Engineer: The target is a DUF732 domain-containing protein from Paracoccaceae, possibly just one domain of it: MGLASTLCLIAGGAHAQADHFANIELDPVATQAQCLSQARQALEILAASGGDDNPDISQGEWSTFGWNIPPLIADISVICPVFGGQAHPFATAHTTGDGNEPGDLIEAYAEIFNKF

The starting binder is a nanobody: EVQLVESGGGVVQPGGSLRLSCAASGFTLRFAEMYWYRQAAGIERELIASIEFNGATTYVDSVKGRFTISRDNSENTMYLQMNSLRAEDTGLYYCAKKRYDRSPGIYFASRGRFVWGQGTLVTVSS

What does the site look like?

Analyst: It centers on a target helix carrying acidic D104, E107 and E111, nonpolar L105, A108 and I112, and basic K115. Nearby are helical I45 and S49, loop residue P71 and the A22 to E25 strand. Numbering runs sequentially along each chain, without an antibody scheme. All structures and binding effects here are computed predictions, not experimental measurements.

Engineer: Each step builds on the best design so far, the baseline. What do F53V and N54T in CDR2 do?

Analyst: Predicted affinity is much higher, and both enter the baseline. Binder F53 lies against target L46, S49 and I112, whereas valine meets A108. T54 grazes target I45, where asparagine has no stable contact. A smaller side chain may fit the helix better, but neither substitution is isolated.

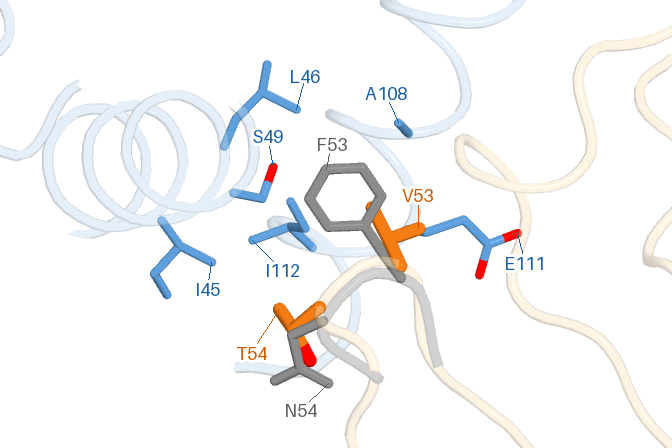
F53V and N54T near target I45, A108 and I112, with old side chains gray, new ones orange and target residues blue. These views use one predicted model apiece and draw its polar contacts as dashes; a bond that most other predictions lack is treated as absent in the text.

Engineer: What about E33K in CDR1 with R102G and Y107F in CDR3?

Analyst: That design is far less likely to bind, by the model, and is dropped. In the baseline, binder E33 pairs with target K115, R102 with target D104 and E107, and Y107 lies along the target strand. The variant cannot be placed reliably, so disrupted charge pairing is only a plausible cause.

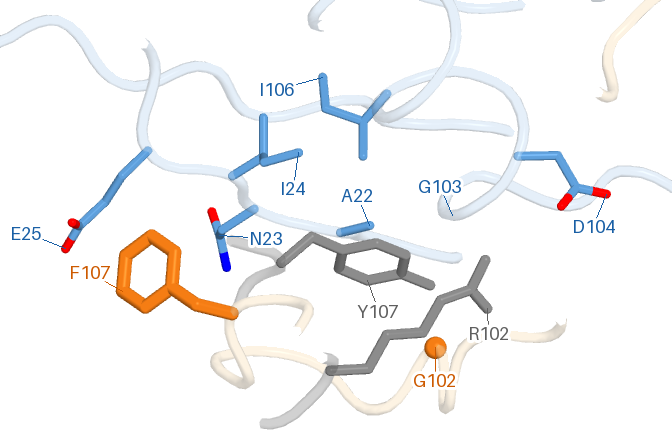
Y107F and R102G with target A22 to E25, G103 and D104.

Engineer: And E52D in CDR2 with R102H?

Analyst: The pair underperforms in silico, so the baseline stays. Aspartate keeps the salt bridge to target K115 but loses glutamate's packing there. Histidine, shorter and mostly neutral, loses the bridges to target D104 and E107. Binder R30's hydrogen bond to target S49 also goes. Any of these could matter.

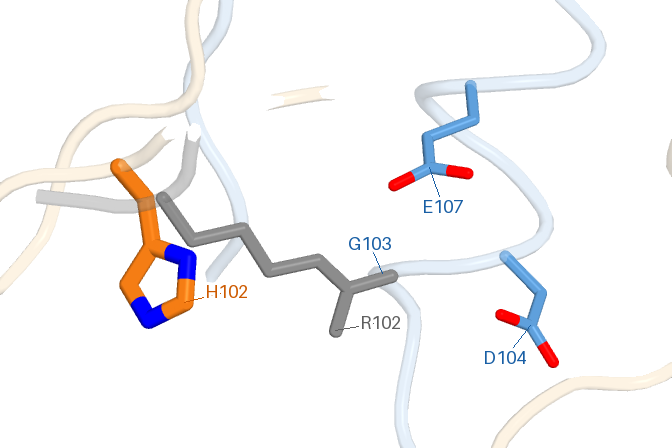
R102H beside target G103, D104 and E107.

Engineer: How do V53F and T54N fare with K98R in CDR3?

Analyst: Predicted affinity is lower, and none is kept. Arginine preserves lysine's salt bridge to target E111, which points suspicion at CDR2. There F53 reaches target L46, S49 and I112 again, while N54 loses target I45 and binder E52 stops packing against target K115.

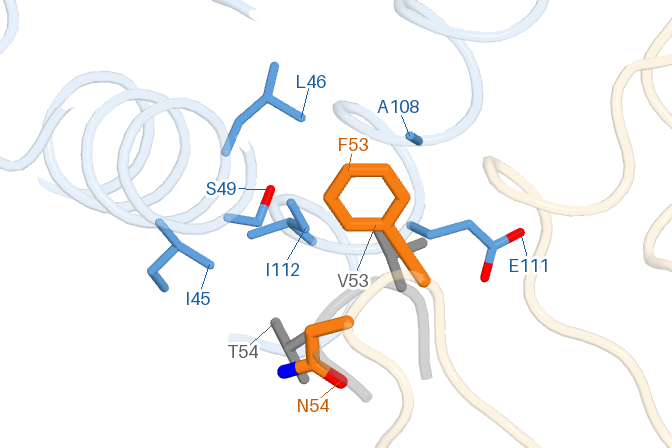
V53F and T54N with target I45, L46, S49, A108 and I112.

Engineer: Suppose R30H in CDR1 accompanies R102H.

Analyst: This variant is predicted to bind more weakly and is set aside. Binder R30 hydrogen-bonds to the backbone of target S49, and R102 bridges target D104 and E107. Neither histidine holds a contact, perhaps for lack of arginine's reach and charge.

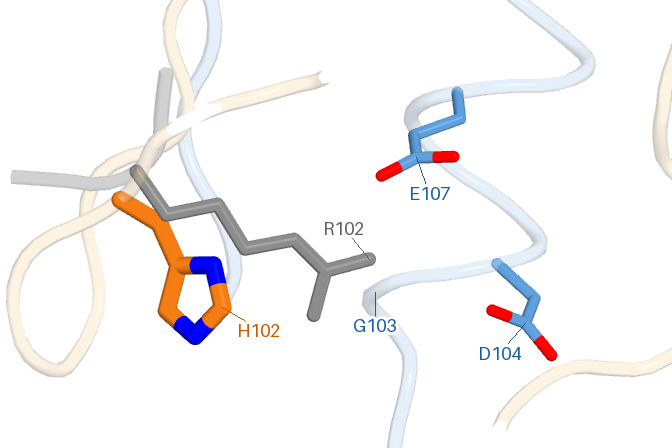
R102H and target residues G103, D104 and E107.

Engineer: What comes of F31L in CDR1 with I106T and A109S in CDR3?

Analyst: Together they outperform the baseline in silico and are carried forward. Leucine touches the same target residues as phenylalanine: P71, D104, L105 and A108. Neither T106 nor S109 holds a contact, though the old isoleucine brushes target N23. Binder S110 gains a hydrogen bond to target D27, while K98 loses its bridge to target E111. These contacts single out no cause.

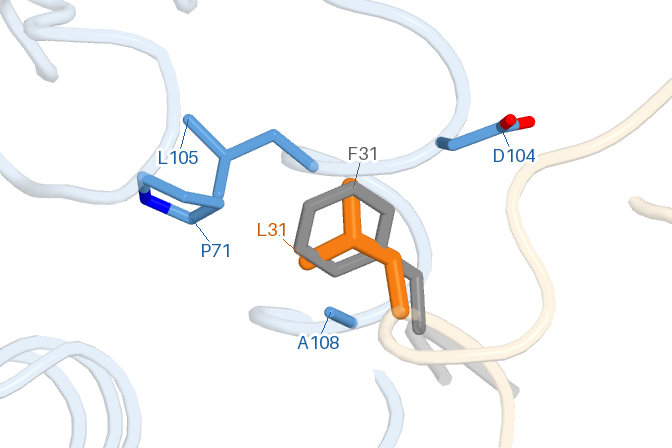
F31L among target P71, D104, L105 and A108.

Engineer: What if a step applies L31F and S109A, leaving T106?

Analyst: Binding is less likely, by the model, so L31 and S109 remain. Phenylalanine covers the same patch, and alanine makes no lasting contact. Binder S110 loses target D27, while binder K98 and G105 gain bonds to target E111 and N23. That exchange does not clearly explain the decline.

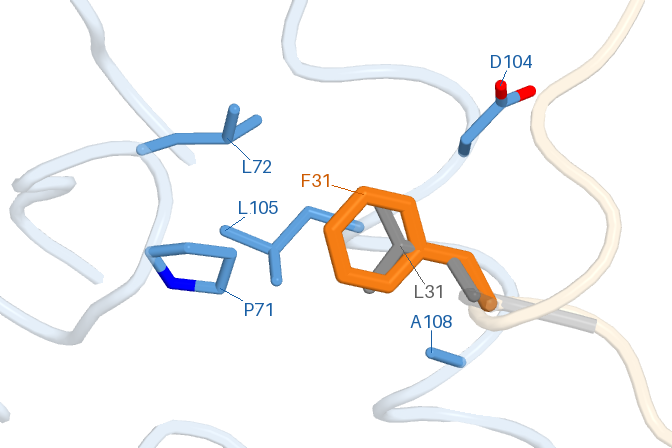
L31F with target P71, L72, D104, L105 and A108.

Engineer: And L31F alone?

Analyst: Predicted affinity is much lower, and leucine stays. Here phenylalanine keeps target P71 and A108 but loses D104 and L105. With the substitution isolated, branched leucine appears to fit this patch better than a flat ring. Why the penalty is smaller alongside S109A remains uncertain.

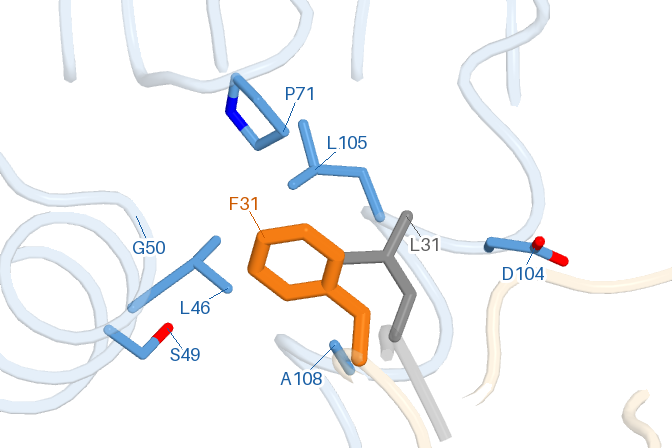
L31F near target S49, P71, D104, L105 and A108.

Engineer: How about V53F and T54N without K98R?

Analyst: They underperform by a wide margin in silico and are dropped. F53 trades target A108 for L46, S49 and I112, and N54 only grazes target S49. Binder L31 and E52 lose their packing against target A108 and K115, respectively, suggesting that the ring unsettles its neighbors.

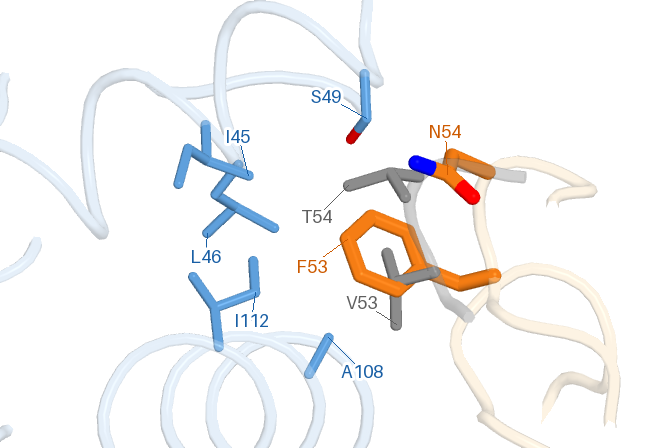
V53F and T54N beside target I45, L46, S49, A108 and I112.

Engineer: What does Y35V in CDR1 do?

Analyst: The nanobody is predicted to bind far more weakly, so tyrosine stays. It only brushes target E111, and valine makes no stable contact. Although contacts appear elsewhere, binder Y100 loses target I24, and R102 loses its packing on target G103 and bridge to E107. Tyrosine may therefore help position CDR3.

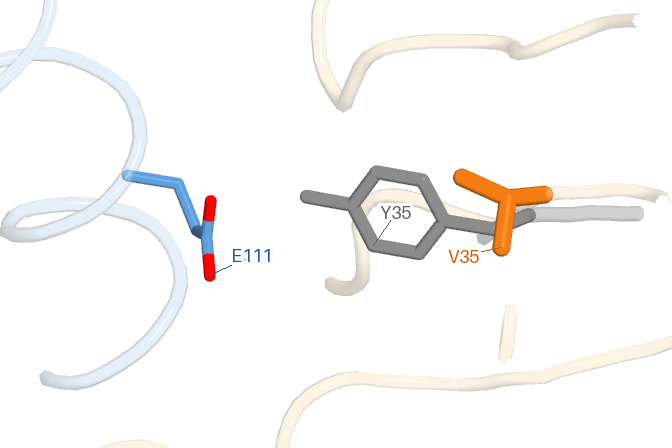
Y35V with target E111.

Engineer: And R99N in CDR3?

Analyst: It lowers predicted affinity and is not kept. In this baseline, binder R99 forms salt bridges with target D104 and E107. Short, neutral asparagine holds neither, consistent with this acidic surface favoring positive charge.

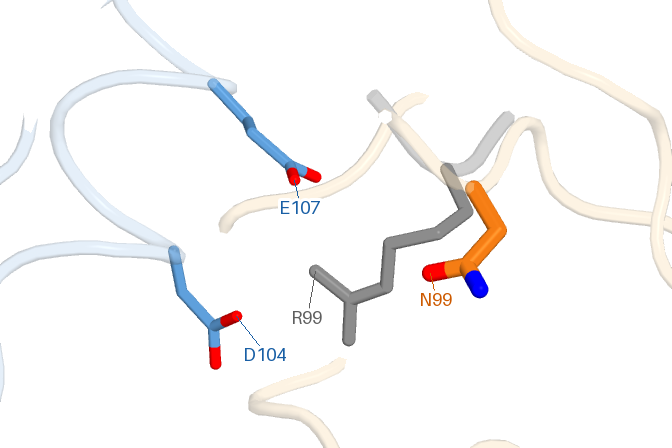
R99N beside target D104 and E107.

Engineer: What happens when V53F comes with F108I in CDR3?

Analyst: The model makes binding much less likely, and the baseline holds. Binder F108 rests against target N23 and I24, while isoleucine merely skims E25. F53 broadens its own contacts, but binder L31 and E52 again lose packing, and S110 loses target D27. Either substitution could be responsible.

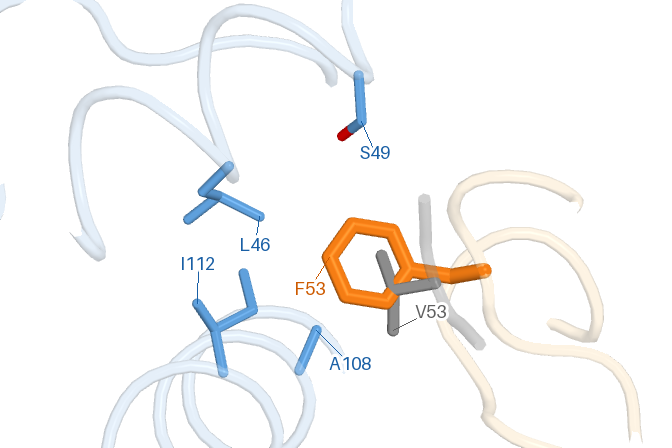
V53F among target L46, S49, A108 and I112.

Engineer: How does P104G in CDR3 fare?

Analyst: It is predicted to bind more tightly and becomes the baseline. Proline only brushes target N23, and glycine has no stable contact. However, binder T106 now packs against target N23 and F90, and K98 regains its bridge to target E111, although S110 loses target D27. A more flexible backbone may let the loop settle differently.

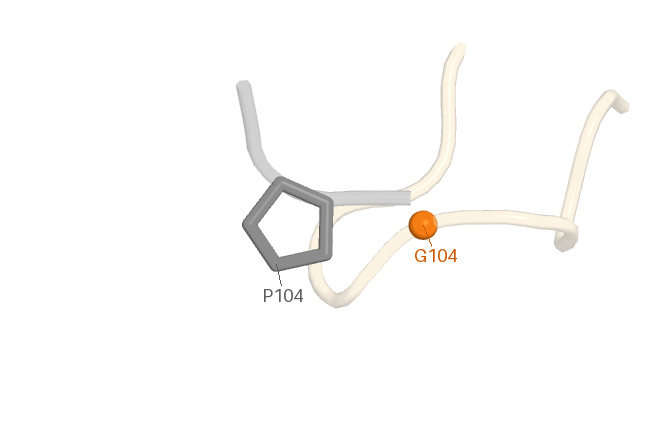
P104G, with the old binder laid onto the new pose.

Engineer: What about Y100R and G105T in that loop?

Analyst: They underperform heavily in silico, and neither is kept. In the baseline, binder Y100 packs against target I24 and E107 and hydrogen-bonds to E111, while G105's backbone bonds to target N23. The variant has no dependable modelled position. Losing the ring or crowding the loop could be the cause.

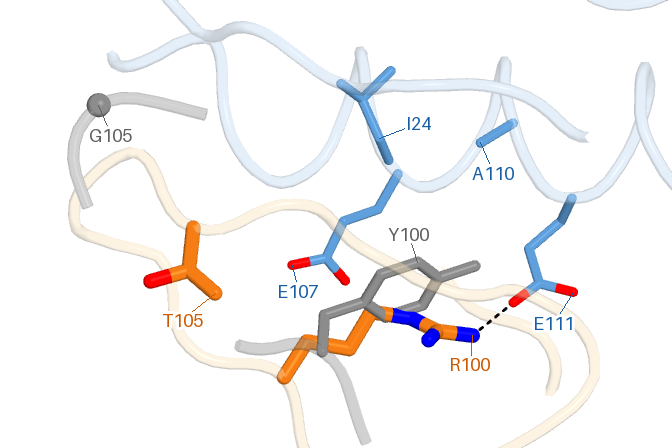
Y100R and G105T with target I24, E107, A110 and E111.

Engineer: And T28R in CDR1?

Analyst: Predicted affinity is essentially unchanged, so threonine stays. It already hydrogen-bonds to target D104. Arginine forms a salt bridge there and reaches target L72 and the E101 backbone, but binder R102 loses its bridge to target E107, and T106 loses target F90. The gains and losses may cancel.

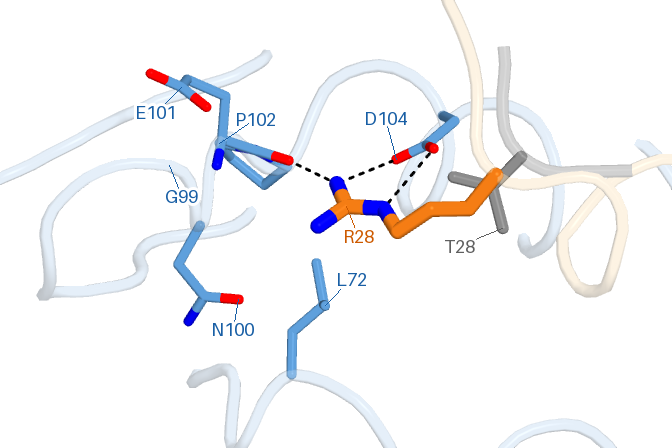
T28R near target L72, E101 and D104.

Engineer: Which design is best overall?

Analyst: The one carrying F31L, F53V, N54T, P104G, I106T and A109S, whose predicted affinity is much higher than the starting nanobody's: EVQLVESGGGVVQPGGSLRLSCAASGFTLRLAEMYWYRQAAGIERELIASIEVTGATTYVDSVKGRFTISRDNSENTMYLQMNSLRAEDTGLYYCAKKRYDRSGGTYFSSRGRFVWGQGTLVTVSS

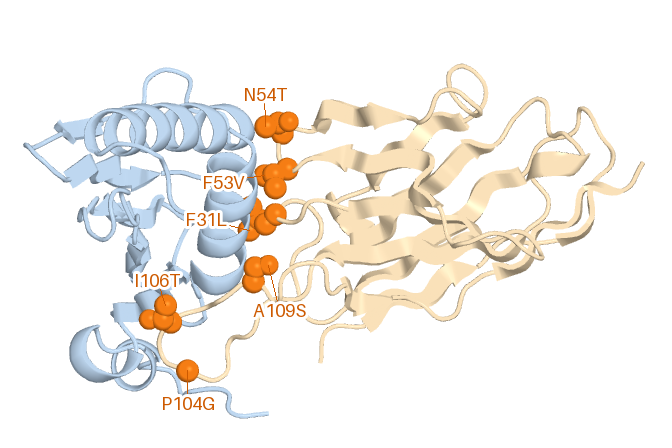
The final complex, with the target pale blue, the binder pale orange and side chains that differ from the start as orange spheres.

Engineer: What does this target want from a binder?

Analyst: The predictions favor matched charges along the helix. Binder K97, K98 and R102 meet the acidic patch of target D104, E107 and E111, while binder E33 and E52 pair with target K115, and T28 hydrogen-bonds to target D104. Arginine is also preferred to asparagine at binder 99, although its bridges are not evident in the final complex.

Around target A108, they favor branched aliphatic side chains, binder L31 and V53, with only leucine tested in isolation. Along the target strand, they favor aromatic binder Y100, Y107 and F108, backbone hydrogen bonds from G105 and Y107, and a flexible G104, with Y35 probably supporting the loop.

They argue against phenylalanine at binder 31 or 53, valine at 35, and combinations that remove R102 or Y100. Extra contacts at one position need not raise predicted affinity when other residues lose theirs.